Mutating a minibinder against glutathione S-transferase 1

The target is glutathione S-transferase 1 from Chromadorea.

Target sequence: MSAVPRWKLTYFNSRGRAETIRLLFAQADVPYEDIRIDRTQWSALKEKTPFGQLPILEVDGKVLAQSRAIEKYLAKTFGLNGKTDWESAKIDELIQSMEDLHNKLSPWFTEQDGVKKVEIFTRLFEEEITPFLKRCEQFLIKNGTGYFVGDQLTLADLALYDILSYFDEKLMPGHLHKYPKLAEFIEQVGNLPNIKAWVQMRPKTGH

Starting binder: MSVQFKRNFKTKKYEIVENPGLSEEEIKEILKELAEKTKSPFAKGYIKKNFLVLFLYDEKTGKFKKEKFKLKN

Co-folded model of the target and the binder:
């Protein structure tokens, strides 16, 4: 009799690069160890990780690193990677676009001076976030199914739910009223039974 | 010292969600001025010397505009 895989995710006590992974586990209703470490524990662990970075996923003792690789692996494993190779490629396209946005927001994430941080945010909001929101809403409208790719829930939807709900909750409260299809999308995904249960149960963190 | 306000769409009133140490009286006056000056869904900013500096989103232009509010002492 083959054993059920033992899943262990290791990250900091934050949403960050681990939260889309946690949403994949939640949606699939797959048990896993959600390991949350502090900086002291990280100092002791770092050199044992494949690239000196978190998150890492352990599957029966095998280690996979890189958050986007972990997401793709789990999406394929849980049937959230699209119905066809073309749909899988469109999911990848959206994930890479989100990674591009993340990289462009880096000056804001890393800025320590509160005055500069606010001024950097307003510029990036106008130049990067607003075009991203407009494109995302057009993608939903063009696909016409309530999902970003195809006619069912995929990794693309969970990843976009993760970043868009963070925007609505923390960065730009109320602004998504300008994007009614995105606001509707967040509510739809957030009300999926397994997602709703996770969001209610998960640790309350600032990130 | 960062500051954030949000606008409640139902009541159309502002509330502070990140307070760097403004008094209740200062907040009340700023909330009144915000309601008069803008319909921005949120405002971010900071305190510098005797001024609260807020960035207000203008839906017509798609840009933030900077406003200064003089603080009492």
């Amino acid at each position: 009799m083959s054993a059920v895989p033992r899943w262990k995710l290791t990250y900091f006590n934050s949403r960050g690069r681990a939260e889309t992974i946690r949403l994949l586990f939640a949606q699939a209703d797959v048990p896993y160890e959600d390991i949350r470490i502090d900086r002291t524990q990280w100092s002791a662990l770092k050199e044992k990780t494949p690239f000196g970075q978190l998150p890492i996923l352990e599957v029966d003792g095998k280690v996979l690193a890189q958050s986007r690789a972990i997401e793709k692996y789990l999406a394929k494993t849980f049937g959230l990677n699209g119905k066809t190779d073309w749909e899988s490629a469109k999911i990848d396209e959206l994930i890479q676009s989100m990674e591009d946005l993340h990289n462009k927001l880096s000056p804001w994430f890393t800025e320590q001076d509160g005055v500069k941080k606010v001024e950097i945010f307003t510029r990036l909001f106008e130049e990067e976030i607003t075009p991203f929101l407009k494109r995302c809403e057009q993608f939903l409208i063009k696909n016409g199914t309530g999902y970003f790719v195809g006619d069912q829930l995929t990794l693309a939807d969970l990843a976009l739910y993760d970043i868009l709900s963070y925007f609505d909750e923390k960065l730009m409260p109320g602004h998504l009223h300008k994007y009614p299809k995105l606001a509707e999308f967040i509510e739809q995904v957030g009300n999926l039974p397994n997602i709703k249960a996770w969001v209610q149960m998960r640790p309350k963190t600032g990130h | 010292m960062s500051v954030q306000f949000k606008r409640n769409f139902k009541t159309k009133k502002y509330e502070i969600v990140e307070n760097p140490g403004l008094s209740e009286e200062e907040i009340k006056e700023i909330l009144k001025e915000l309601a008069e000056k803008t319909k921005s869904p949120f405002a971010k900013g900071y305190i510098k010397k005797n001024f609260l500096v807020l960035f207000l989103y203008d839906e017509k232009t798609g840009k933030f505009k900077k406003e200064k509010f003089k603080l009492k002492n």

All structures and effects on binding here come from computation, not experiment.

Step 1 mutates the binder's third strand, F42→D, and predicted affinity falls sharply. The phenylalanine sits against target F125, M172, P173 and H175, while the aspartate variant cannot be placed reliably on the target. A small, charged side chain is probably a poor match for this largely nonpolar patch. The starting design remains the current lead.

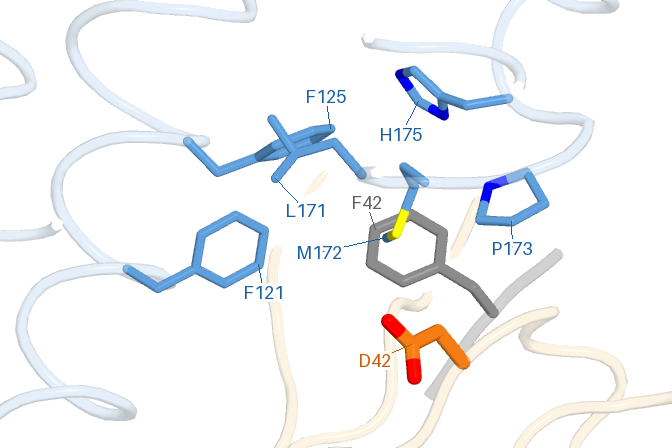
F42→D, with the old side chain in gray, the new one in orange, and target residues including F125, M172, P173 and H175 in blue. The close-ups each come from a single predicted structure, whose polar contacts are dashed; the text goes by what most predictions agree on, which may be fewer bonds.

Step 2 makes E59→D in a binder loop. Predicted affinity rises. The glutamate hydrogen-bonds to target H177 and rests against target K178, whereas the aspartate forms a salt bridge with K178. The shorter side chain seems to position the same charge better. This variant becomes the current lead.

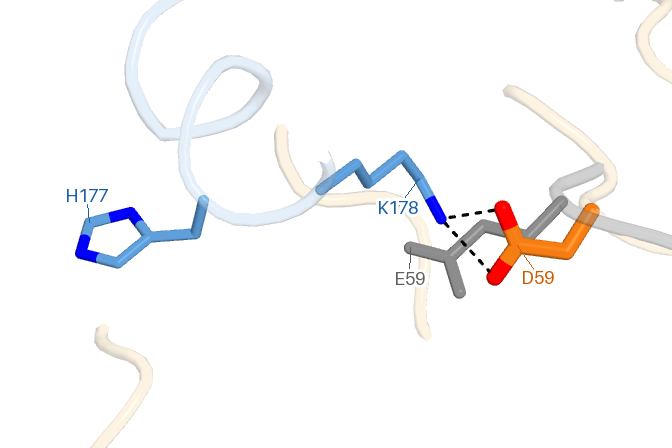
E59→D beside target H177 and K178.

Step 3, Y46→F in the third strand, leaves predicted affinity about level. Either ring lies against target V115 and V118, but the hydrogen bond to target E119 goes with the hydroxyl, and binder F55 also loses touch with E119. Those contacts apparently add little. The current lead keeps Y46.

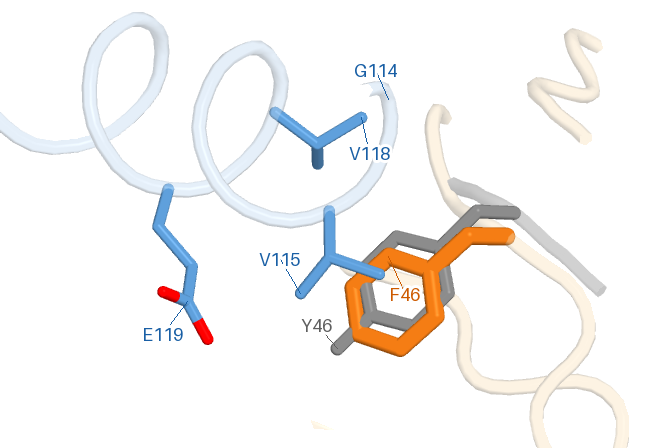
Y46→F with target G114, V115, V118 and E119.

In step 4, F64→Y in the fifth strand lowers predicted affinity. The phenylalanine contacts target T122, F125 and E126, and its backbone hydrogen-bonds to E126. Tyrosine retains only the F125 contact, suggesting that the residue must shift to accommodate its hydroxyl. The mutation is dropped.

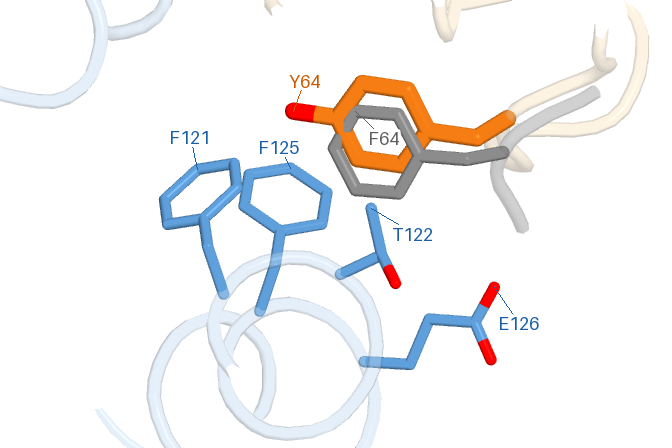
F64→Y with target F121, T122, F125 and E126.

Step 5 puts G45→M into the third strand, and predicted affinity falls. Methionine, like glycine, only grazes target V118, although binder Y46 gains packing against target E119. The contacts do not explain the loss. G45 stays.

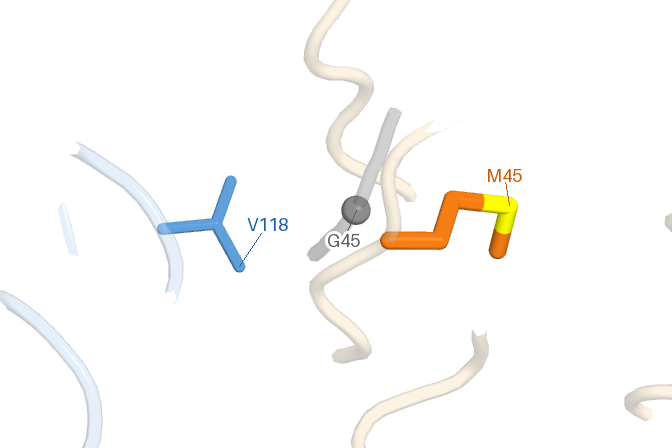
G45→M near target V118.

Step 6 tries F42→W. Predicted affinity falls. Tryptophan keeps the contacts that phenylalanine makes in the current lead, with target F121, F125, M172, P173 and H175, and adds a hydrogen bond to H175. Elsewhere, binder Y46 and D59 gain packing on target E119 and K178 respectively, while binder Q4 loses target P173. The larger ring may fit less comfortably despite the added contacts, and it is not kept.

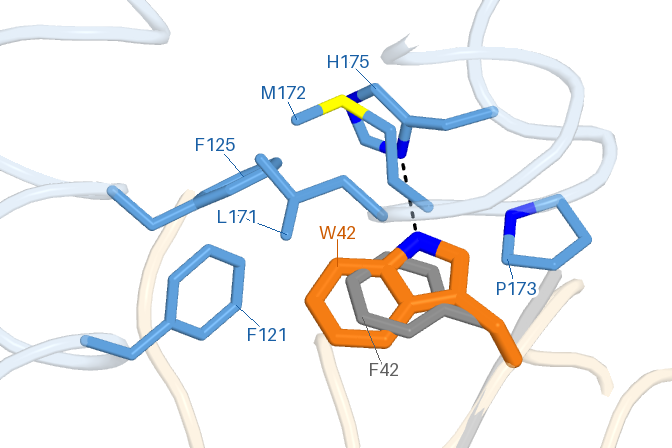
F42→W among target F121, F125, M172, P173 and H175.

With K44→I in the third strand, step 7 brings a steep fall in predicted affinity. The lysine lies along target F121 and hydrogen-bonds to the backbone of target L171. With isoleucine, no dependable bound arrangement emerges. A short, branched side chain has neither lysine's reach nor its amino group, which may account for the loss. K44 is retained.

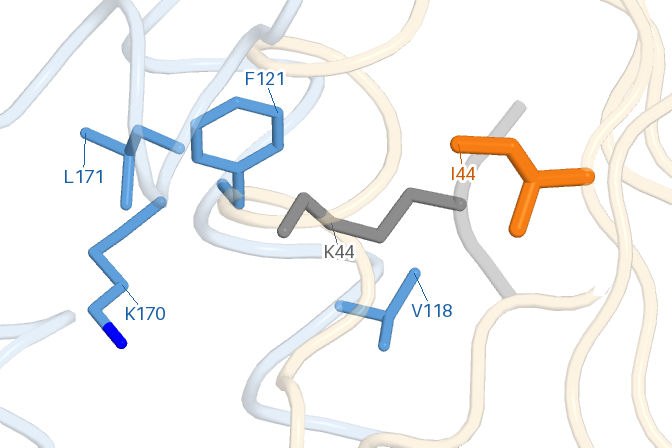
K44→I, overlaid on the earlier design's pose, with target V118, F121, K170 and L171.

Step 8 is F42→I, and predicted affinity falls. Isoleucine still touches target F125, M172 and H175 but misses F121 and P173. Binder Q4 also loses target P173, while binder D59 gains packing on target K178. Taken with aspartate and tryptophan, this suggests that the patch prefers phenylalanine's size and shape as well as its nonpolar character. F42 stays.

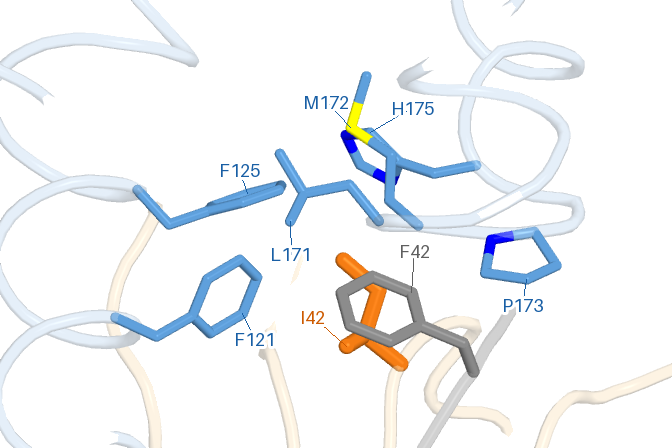
F42→I among target F121, F125, M172, P173 and H175.

Step 9 makes the loop mutation F9→Y, and predicted affinity hardly moves. Both rings rest on target H177, and the hydroxyl finds no new partner. The current lead is unchanged.

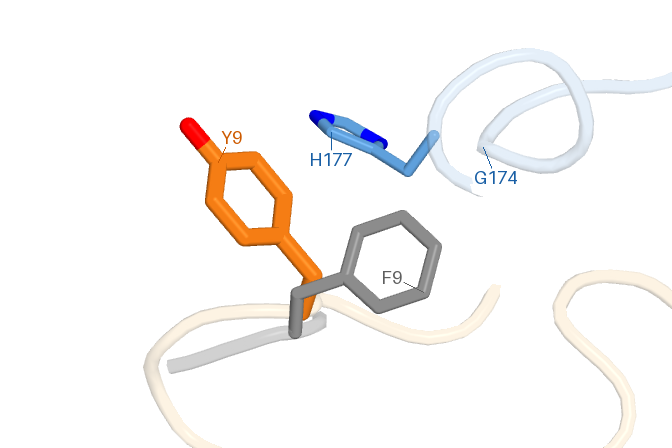
F9→Y near target G174 and H177.

Step 10 combines P41→L, in a loop, with F64→Y. Predicted affinity falls a long way. In the current lead, the proline meets target G174, H175 and K178, and the phenylalanine meets target T122, F125 and E126. The double mutant has no trustworthy placement. F64→Y alone costs less, so losing the rigid proline may add to the damage, though P41→L is not tested by itself. Neither is kept.

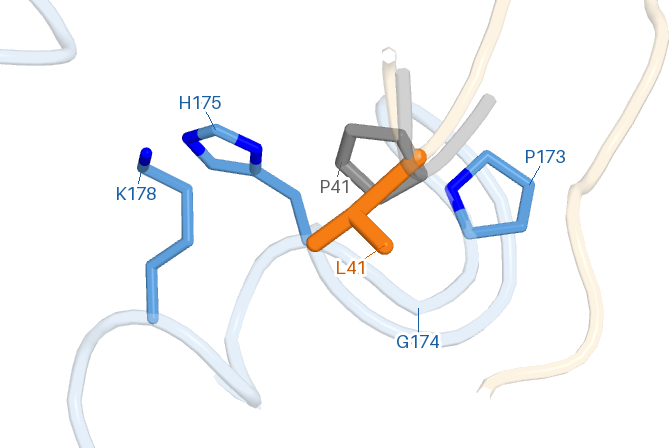
P41→L with target P173, G174, H175 and K178.

In step 11, F9→T leaves predicted affinity essentially unchanged. Threonine touches target H177 as phenylalanine does, and binder Y46 gains packing on target E119. An aromatic ring seems unnecessary at position 9, but the mutation is not carried forward.

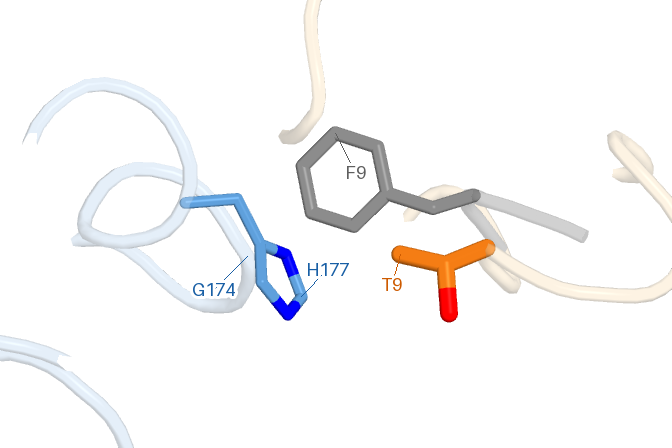
F9→T near target G174 and H177.

Step 12 tries Q4→Y in the first strand, and predicted affinity holds steady. Glutamine hydrogen-bonds to the backbone of target K170 and touches P173. Tyrosine lies against target M172 and P173 and bonds to the P173 backbone instead. Binder K6 gains target G174, but binder P41 loses it, and binder F42 loses target M172 and P173. The gains and losses plausibly cancel. Q4 stays.

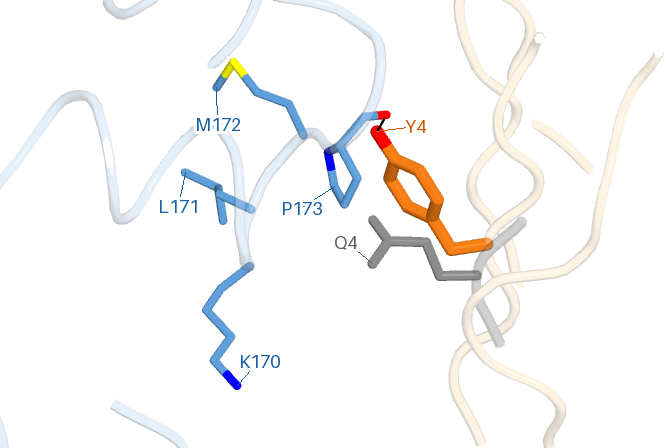
Q4→Y with target K170, L171, M172 and P173.

Step 13, the loop mutation S40→E, raises predicted affinity. Serine has no lasting contact with the target, whereas glutamate forms a salt bridge with target K178, already the partner of binder D59. Packing on target E119 also passes from binder F55 to Y46. The added charge pairing is the likely benefit, and E40 joins D59 in the current lead.

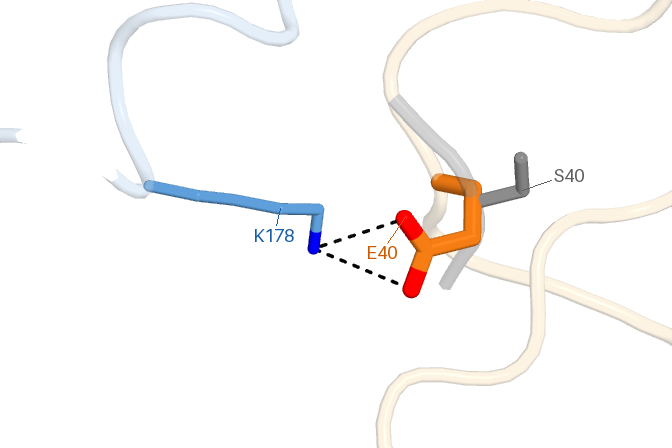
S40→E beside target K178.

Step 14 pairs the loop mutations S2→V and F9→L. Predicted affinity rises. Serine only brushes target G114 and V118, while valine settles against K117 and V118. Leucine gives up the phenylalanine's contact with target H177, which binder P41 now touches. Binder K44 gains target W108, and binder Y46 gains target G114 while losing its packing and hydrogen bond with E119. The valine's nonpolar contact may help, but neither mutation is tested alone. Both enter the current lead.

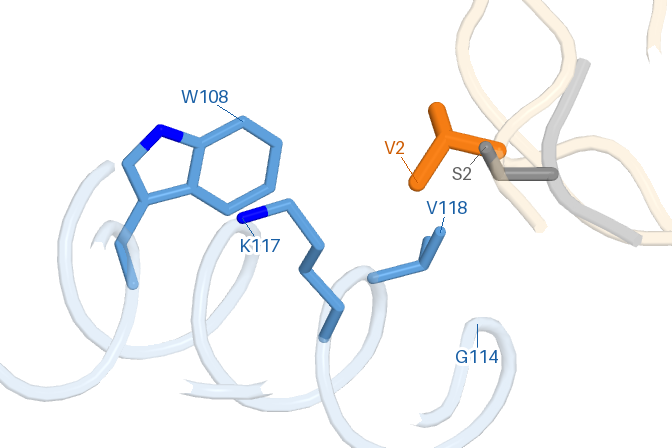
S2→V with target W108, G114, K117 and V118.

Step 15 makes K44→Y and D59→E together, and predicted affinity falls heavily. In the current lead, the lysine contacts target W108 and F121 and bonds to the L171 backbone, while the aspartate pairs with target K178. The variant yields no convincing complex. Steps 2 and 7 suggest that both mutations could hurt, but their shares cannot be separated. Both are discarded.

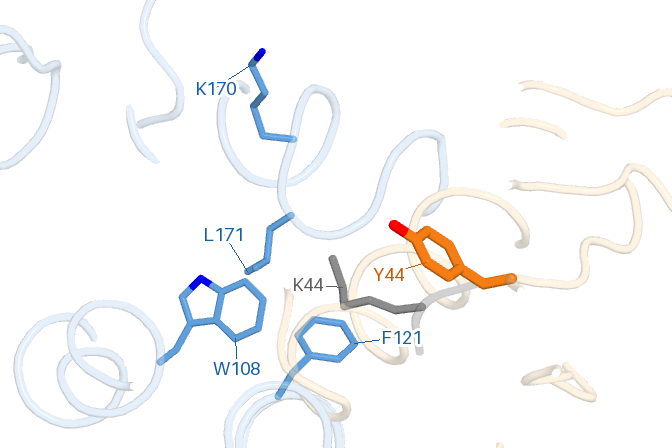
K44→Y, overlaid on the earlier design's pose, with target W108, F121, K170 and L171.

Step 16 combines E40→K with F64→I, giving a large fall in predicted affinity. Lysine loses the glutamate's salt bridge to target K178 and may be repelled by it. Where phenylalanine touches target F121, T122, F125 and E126, isoleucine keeps only T122 and lacks the backbone hydrogen bond to E126. Binder F55 also loses target T122. Either mutation could contribute, and neither is kept.

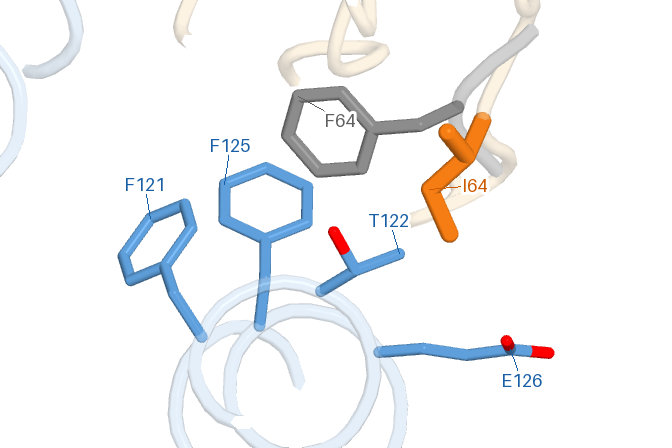
F64→I with target F121, T122, F125 and E126.

The best design overall comes from step 14 and carries S2→V, F9→L, S40→E and E59→D. Its predicted affinity is far above that of the start, and its interface is modelled with confidence.

Final binder: MVVQFKRNLKTKKYEIVENPGLSEEEIKEILKELAEKTKEPFAKGYIKKNFLVLFLYDDKTGKFKKEKFKLKN

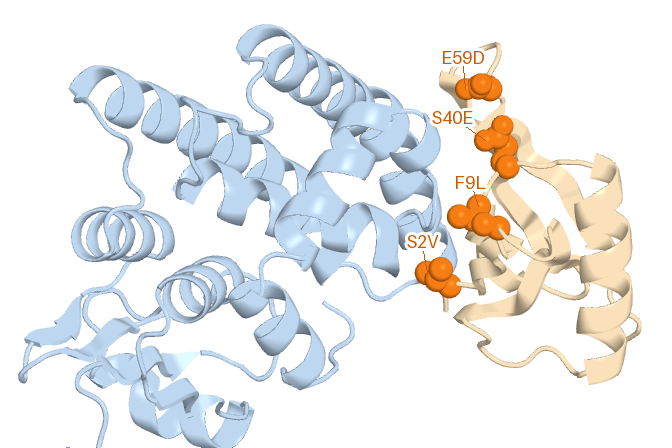
The whole final complex, with the target in pale blue, the binder in pale orange, and side chains that differ from the start as orange spheres.

Against this target, the predictions favor phenylalanine at binder positions 42 and 64. Both meet target F121 and F125, with the first extending to M172, P173 and H175 and the second to T122 and E126. They also favor lysine at binder position 44, long enough to lie against target W108 and F121 and hydrogen-bond to the L171 backbone. The clearest predicted gains come from acidic side chains facing target K178: glutamate at binder position 40 and aspartate at 59. Valine at position 2 may help, though it is only seen together with L9. Binder positions 4 and 9 tolerate the substitutions tried, and the hydroxyl of binder Y46 appears dispensable.

The predictions argue against a charged, branched or bulkier side chain at binder position 42, and against tyrosine at 64, isoleucine at 44 and methionine at 45. Binder K40, L41, Y44 and I64 are suspect too, but each is seen only in a double mutant. Fit appears to matter more than added bulk or an extra hydrogen bond.